Target, the hydrogenase maturation factor HypA from Helicobacter: MHEYSIVASLIQMCESHAKEHNAASIAKVCIAVGERSGVDSALVKSAFETFRLDSPLCQNTILEIQSQSVELECRDCGHYFQAQNLTYSTCPQCQSHNVIIAKGKELHLLSLELDIQS

Starting minibinder, 73 residues: QINDNGEPRLRVDINEPVSGANVRAVIKSFYEQQLRDAGGLSPAEIDRIAAERADAMMRRIAREVGPEYVANQ

Backbone model:
């Protein structure tokens, strides 16, 4: 797991977007952590609290963490469906076992709230 | 649209994946950007100070979360 690397990258992405909007500061960062990402949300929060103090834009930033459920895609019929316990490998529409994980394997930066320079 | 101080607040939807690869390299890059934004340092000074800060952070991580986390980065 490389939560510290992810958080360093996250803050750089947030700063880049904030600069594009001429923001005075970043009030909130909202992320989604995929259930199958292997990312420890508590460690992400700890790393964020460490790194934000070294970012002038993130001195008072609130981090919100959402969980991203696993979403599956049937490679035979194209149906998207939520993971259910015993049906992870079987498409509910066509009964195919040719199923992949479409969402839930990554961490995403969802949104920012920016305080704009006046 | 307005923060607690009466200043304008803008919400920006981004929806981009975040990835990290080499933890030291990404941490060093983070400090390099912070130093560039602050201004007043040469590129050589930025490189040196960022490397020092990255190394210090790596030692902190090793002490707090375990050396195996650092060894694979």
């Amino acid at each position: 797991m490389h939560e510290y690397s992810i958080v360093a990258s996250l803050i750089q992405m947030c700063e880049s977007h904030a600069k594009e909007h001429n923001a005075a500061s970043i009030a909130k960062v909202c992320i989604a952590v995929g259930e199958r990402s292997g990312v420890d949300s508590a460690l992400v929060k700890s790393a964020f609290e460490t790194f934000r103090l070294d970012s002038p834009l993130c001195q008072n930033t609130i981090l919100e963490i959402q969980s991203q459920s696993v979403e599956l895609e049937c490679r035979d019929c194209g149906h998207y469906f939520q993971a259910q316990n015993l049906t992870y490998s079987t498409c509910p529409q066509c009964q195919s076992h040719n199923v992949i994980i479409a969402k839930g394997k990554e961490l995403h930066l969802l949104s920012l709230e920016l305080d704009i320079q006046s | 649209q307005i923060n607690d101080n009466g200043e304008p607040r803008l919400r920006v939807d981004i929806n981009e994946p975040v990835s990290g690869a080499n933890v030291r390299a990404v941490i060093k890059s983070f400090y390099e950007q912070q130093l560039r934004d602050a201004g007043g340092l040469s590129p050589a000074e930025i490189d040196r100070i960022a490397a020092e800060r990255a190394d210090a952070m790596m030692r902190r991580i090793a002490r707090e979360v375990g050396p195996e986390y650092v060894a694979n980065q």

The site combines a strand edge, around target L107 to L114, with a helical face that includes target S5, S9, Q12, F51 and D54. The starting binder pairs its backbone with the strand and lays its first helix across the face. All structures and outcomes here come from computational prediction rather than laboratory measurement. Each design is made from, and compared with, the current lead, initially the starting sequence.

## Design 1

Determine whether predicted binding rises after N3R.

Result: No, it stays flat. Binder N3, in a loop, hydrogen-bonds to target D115. Arginine could pair with that acid but finds no lasting partner, suggesting that the original contact is dispensable.

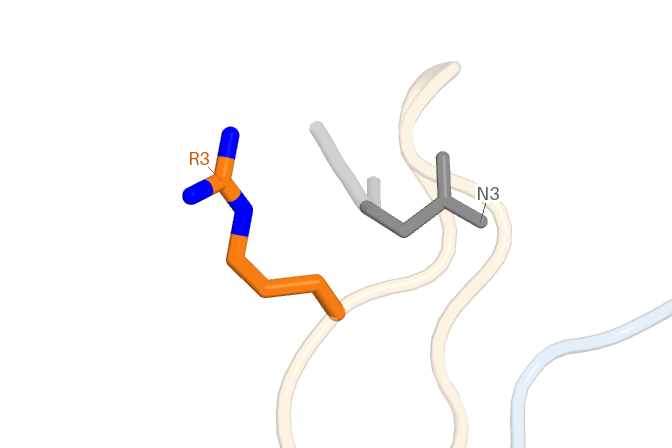
N3R, with the old binder overlaid on the new pose, the old side chain gray and the new orange; target residues, blue in close-ups, are too distant to appear. Only one of the repeated predictions is pictured each time, with dashes for its possible hydrogen bonds; a bond that most other predictions lack is treated as absent in the text.

## Design 2

Following N3S, how does predicted binding compare with the current lead's?

Result: It is comparable. The shorter serine also lets go of target D115, again with no evident cost.

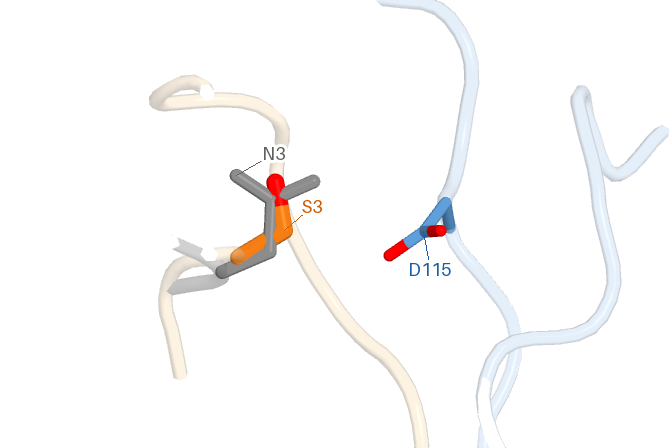
N3S beside target D115.

## Design 3

Is the S29N variant expected to bind worse?

Result: No, about equally. Binder S29, in the first helix, hydrogen-bonds to target Q12, whereas asparagine only grazes it. That bond seems to contribute little.

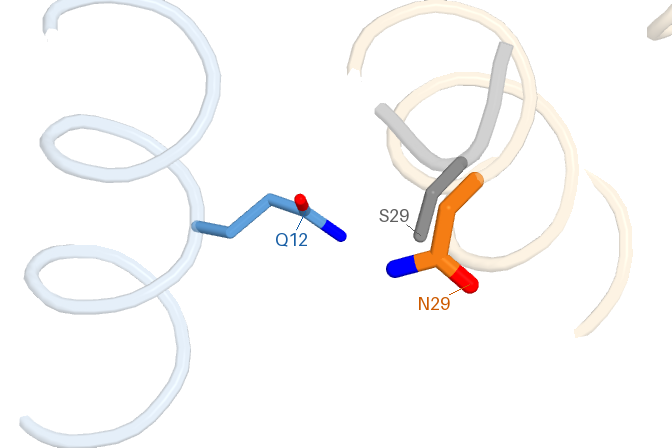
S29N beside target Q12.

## Design 4

Assume N15L + P17M is introduced. Is binding predicted to drop?

Result: No, it is predicted to stay level. In the binder's second strand, leucine keeps the backbone bonds to target L109 and L110 and rests against H108. Position 17 shifts its contact from target H108 to E106. The preserved pairing may explain the tolerance.

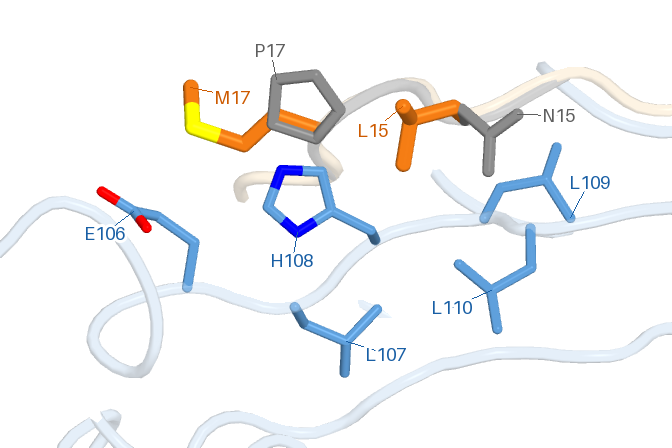
N15L + P17M with target E106 through L110.

## Design 5

Does predicted binding rise after I61F?

Result: No, it holds steady. In the binder's second helix, phenylalanine contacts target M1 in place of Y4, which binder M57 picks up. A few first-helix contacts disappear, so the larger ring appears to rearrange packing without a net gain.

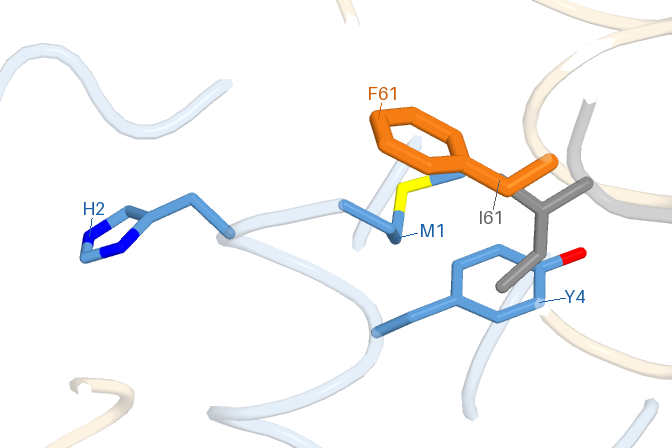
I61F with target M1, H2 and Y4.

## Design 6

With D13L, how does the binder compare with the current lead?

Result: It is predicted to bind comparably. Both residues at this first-strand position only brush target L110 and S111, so leucine probably has little surface to bury.

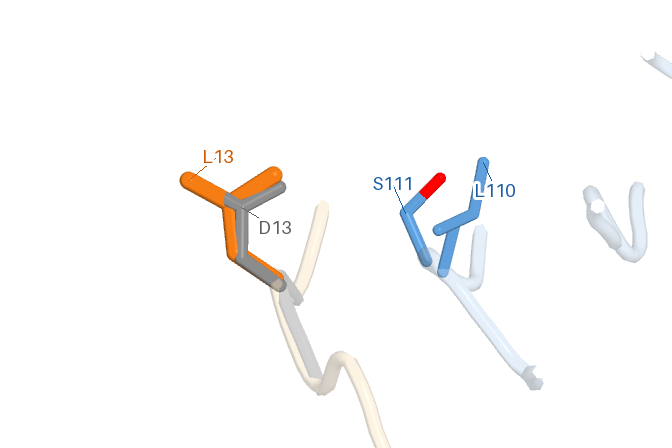
D13L near target L110 and S111.

## Design 7

Is the V18R + F30A variant expected to bind worse?

Result: Yes, far worse. In the lead, binder loop residue V18 nestles among target I6, S9, L10, M13, L107 and L109, while binder F30 lies against target I11, Q12 and D54. The variant cannot be placed reliably, so its contacts are unknown. Forcing a charge into a largely nonpolar pocket and stripping a ring from the first helix could both hurt, but their effects cannot be separated.

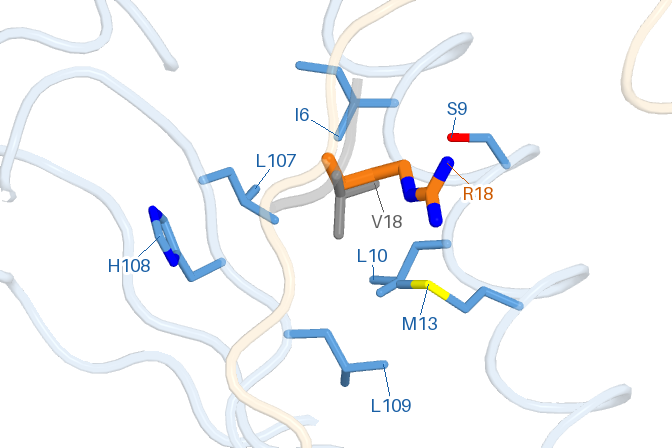
V18R with target I6, S9, L10, M13 and L107 through L109.

## Design 8

Suppose Q34D is introduced. Is binding predicted to drop?

Result: No, it stays level. Binder Q34, in the first helix, hydrogen-bonds to target E15. Aspartate instead puts a negative charge near that acid, a repulsion that solvent may soften.

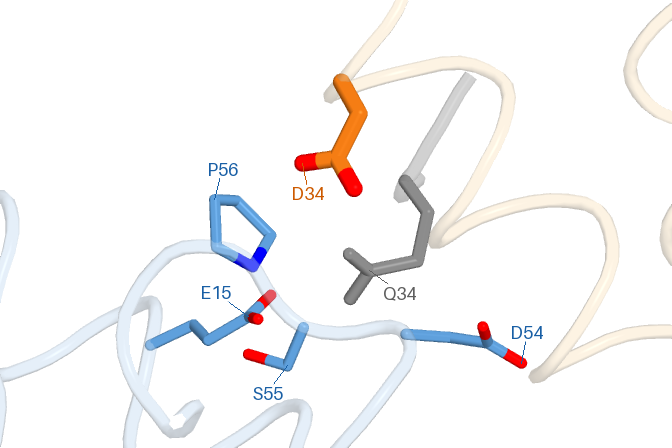
Q34D with target E15, D54, S55 and P56.

## Design 9

Determine whether modelled binding rises after L10P.

Result: No, it stays flat. This first-strand position loses its packing against target H21 but keeps the contact with I116 and a backbone bond to L114. Proline often disrupts strands, but its carbonyl can still accept a hydrogen bond, which may suffice here.

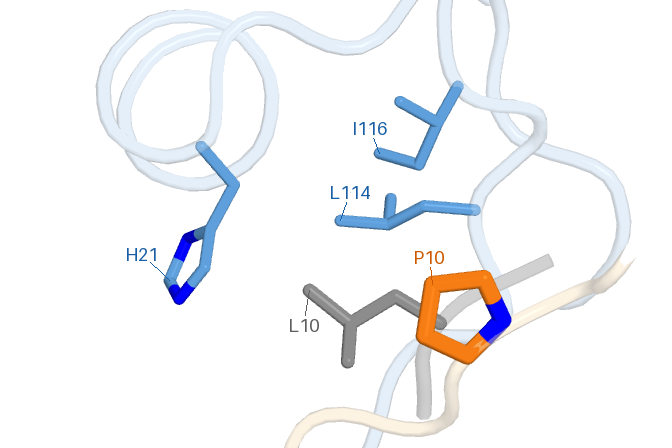
L10P with target H21, L114 and I116.

## Design 10

Following Q34R + M57Q, how does predicted binding compare with the lead's?

Result: It is similar. Arginine turns the hydrogen bond with target E15 into a salt bridge. Glutamine, in the binder's second helix, keeps methionine's contact with target F51 but loses T50. The replacements may offset each other, or both may matter little.

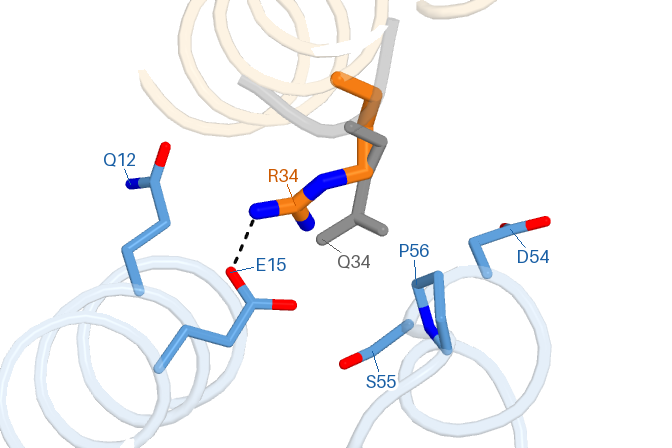
Q34R with target Q12, E15 and D54 through P56.

## Design 11

Is the L10N variant predicted to bind worse?

Result: No, about equally. Like proline, asparagine gives up target H21 while retaining I116 and the backbone bond to L114. Binder P8 also loses its backbone bond to target I116, so this end of the pairing seems forgiving.

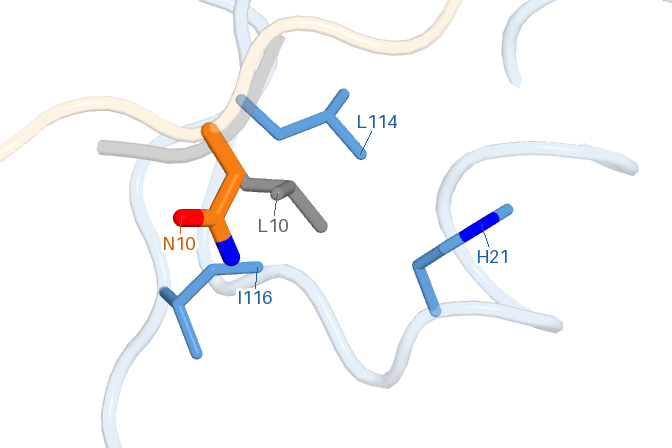
L10N with target H21, L114 and I116.

## Design 12

Assume I14F + Y69N is introduced. Is binding expected to fall?

Result: No, it is expected to stay level. In a binder loop, phenylalanine keeps isoleucine's packing against target H17, L109 and L112 and extends it to L110 and S111, although binder N15 loses its backbone pairing. In the third helix, asparagine gives up tyrosine's hold on the target's N-terminus. Gains and losses may cancel.

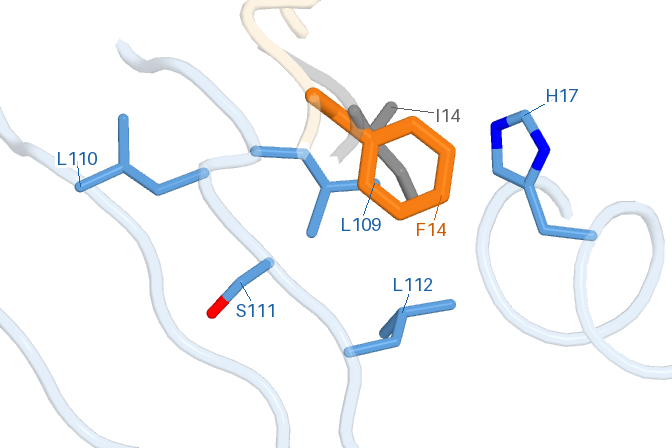
I14F with target H17 and L109 through L112.

## Design 13

Does predicted binding rise after Q34E?

Result: No, it stays flat. Glutamate loses the hydrogen bond to target E15 and only skims P56. With neutral, acidic and basic residues all tolerated, charge at binder position 34 seems unimportant.

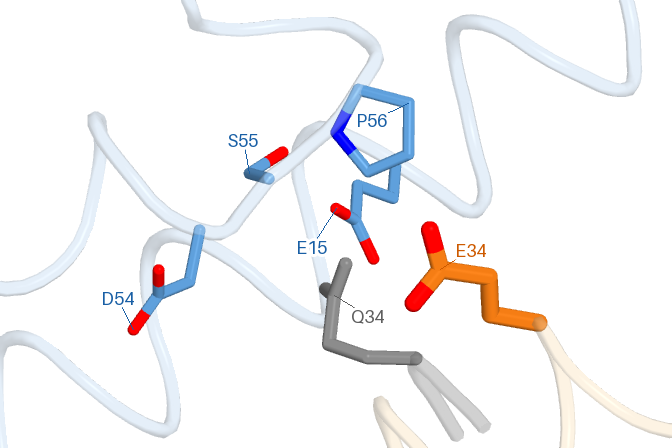
Q34E with target E15, D54, S55 and P56.

## Design 14

After Y69L, how does the binder compare with the current lead?

Result: Its modelled binding is comparable. Binder Y69 touches target M1, H2 and Y4 and hydrogen-bonds to the backbone of E3 and Y4. Leucine keeps only the M1 contact, suggesting that this network matters less than its extent implies.

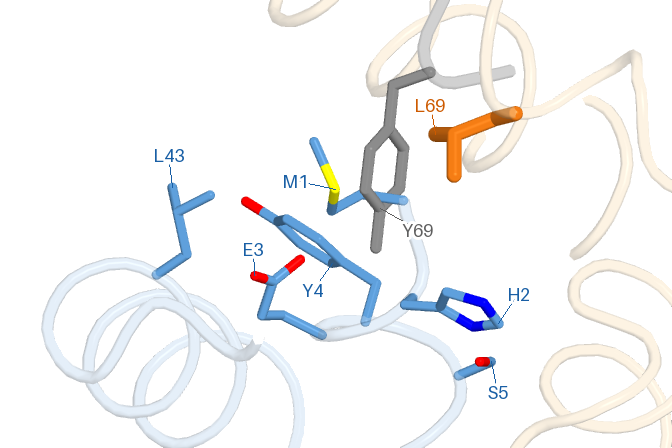
Y69L with target M1 through S5 and L43.

## Design 15

Is the Y31Q variant expected to bind worse?

Result: No, better, and it becomes the current lead. Binder Y31, in the first helix, presses against and hydrogen-bonds to target D54, which glutamine scarcely reaches. Binder A21 gains a backbone bond to target S5, while other binder residues lose contacts with target Q12, K19 and F51. Removing the ring may let the helix settle differently, but the contacts alone do not explain the gain.

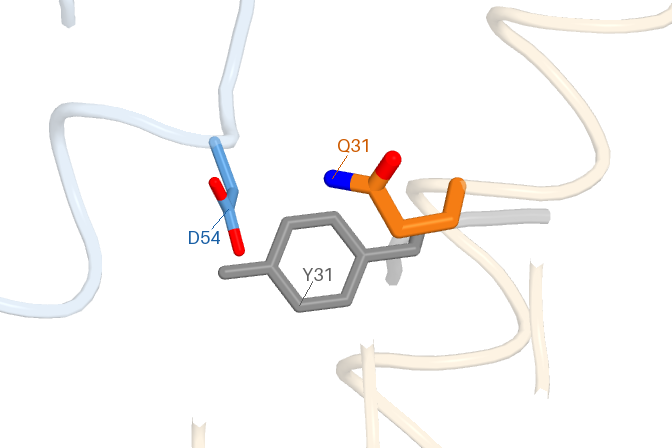
Y31Q beside target D54, with the old binder overlaid on the new pose.

## Design 16

Assume A21P + V23M is added. Is binding predicted to drop?

Result: No, it is predicted to rise, and both replacements join Y31Q in the lead. Proline gives up alanine's backbone bond to target S5 and its packing against S9, but the backbone of neighbouring binder G20 now bonds to target S5. In the first helix, methionine keeps valine's contacts with target Y4 and S5 and loses M1 and F51. Proline may stiffen the loop, or methionine may fit better, but neither can be credited alone.

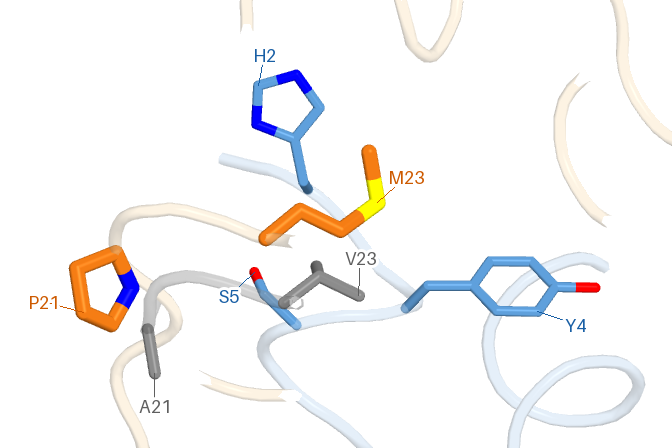
A21P + V23M with target H2, Y4 and S5, the old binder overlaid on the new pose.

## Design 17

Determine whether predicted binding rises after V26T.

Result: Yes, it rises, and V26T is carried forward. In the first helix, threonine preserves valine's packing against target S5, A8 and S9 and adds a hydrogen bond to S5. The two side chains have similar branched shapes, so the gain plausibly comes from supplying a hydroxyl to a polar partner without disturbing the fit.

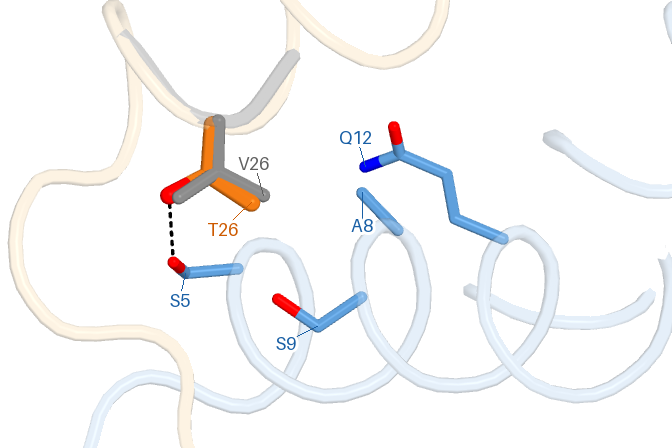
V26T with target S5, A8, S9 and Q12.

## Design 18

Following N15D + E16A, how does predicted binding compare with the current lead's?

Result: It is comparable, so the lead stands. Both second-strand positions keep their backbone bonds, to target L109 and L110, and aspartate adds a hydrogen bond to target H108. As in design 4, the backbone appears to matter more here than the side chains.

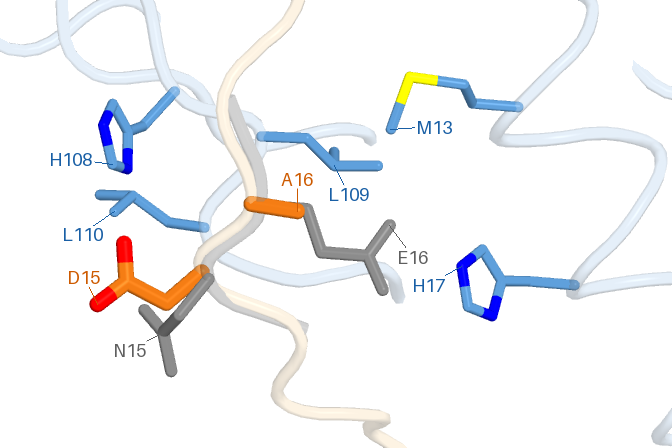
N15D + E16A with target M13, H17 and H108 through L110.

## Design 19

Is the G20I variant predicted to bind worse?

Result: Yes, far worse, and it is not kept. Isoleucine lies against target S5 and I6, but glycine's backbone bond to S5 is gone. Binder T26 also loses its bond to target S5, and binder V18 its packing against target L109. A bulky, branched residue probably distorts a loop that relies on glycine's small size or backbone freedom.

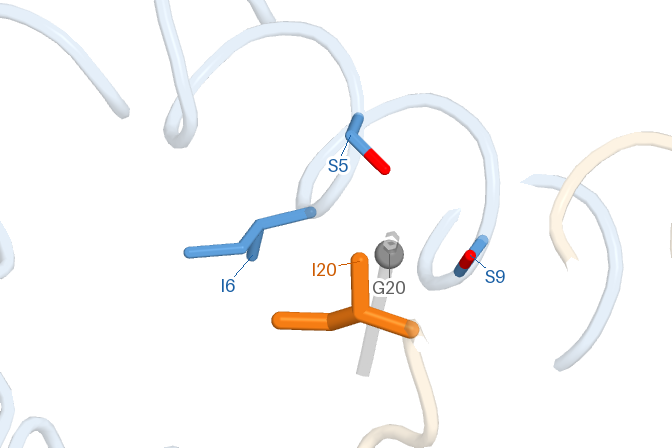
G20I with target S5, I6 and S9.

## What this target wants

The best overall is design 17, carrying A21P + V23M + V26T + Y31Q. Its interface is modelled with confidence, and it is predicted to bind far better than the start.

Final sequence: QINDNGEPRLRVDINEPVSGPNMRATIKSFQEQQLRDAGGLSPAEIDRIAAERADAMMRRIAREVGPEYVANQ

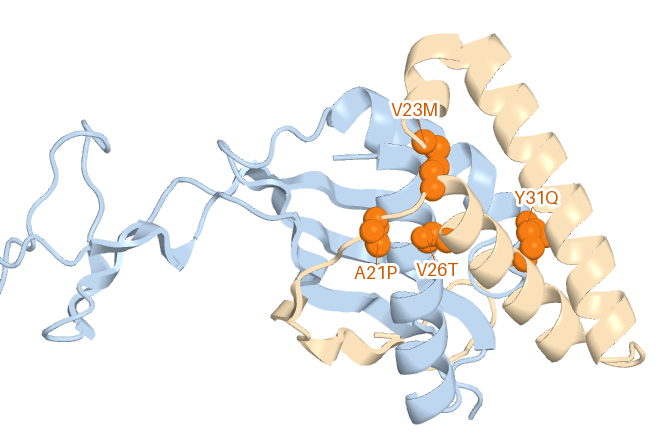
The final complex, with the target pale blue, the binder pale orange and the side chains that differ from the start as orange spheres.

The predictions favor a binder whose backbone, from about position 10 to 18, pairs with the target's strand edge. Nonpolar binder V18 fills the pocket between target helix and strand, and aromatic F30 covers the helical face. Both are best retained, although they are tested only together.

Near target S5, the predictions favor glycine at binder position 20 and, at 26, a threonine that both packs and hydrogen-bonds. They also prefer binder P21 and M23 as a pair, and glutamine over tyrosine at 31, which in the final complex hydrogen-bonds to target D54.

The replacements tried at binder positions 3, 10, 13 to 17, 29, 34, 57, 61 and 69 leave predicted binding about level, even when they add a contact. What the predictions warn against is bulk at binder position 20, and a charge at 18 combined with loss of the ring at 30.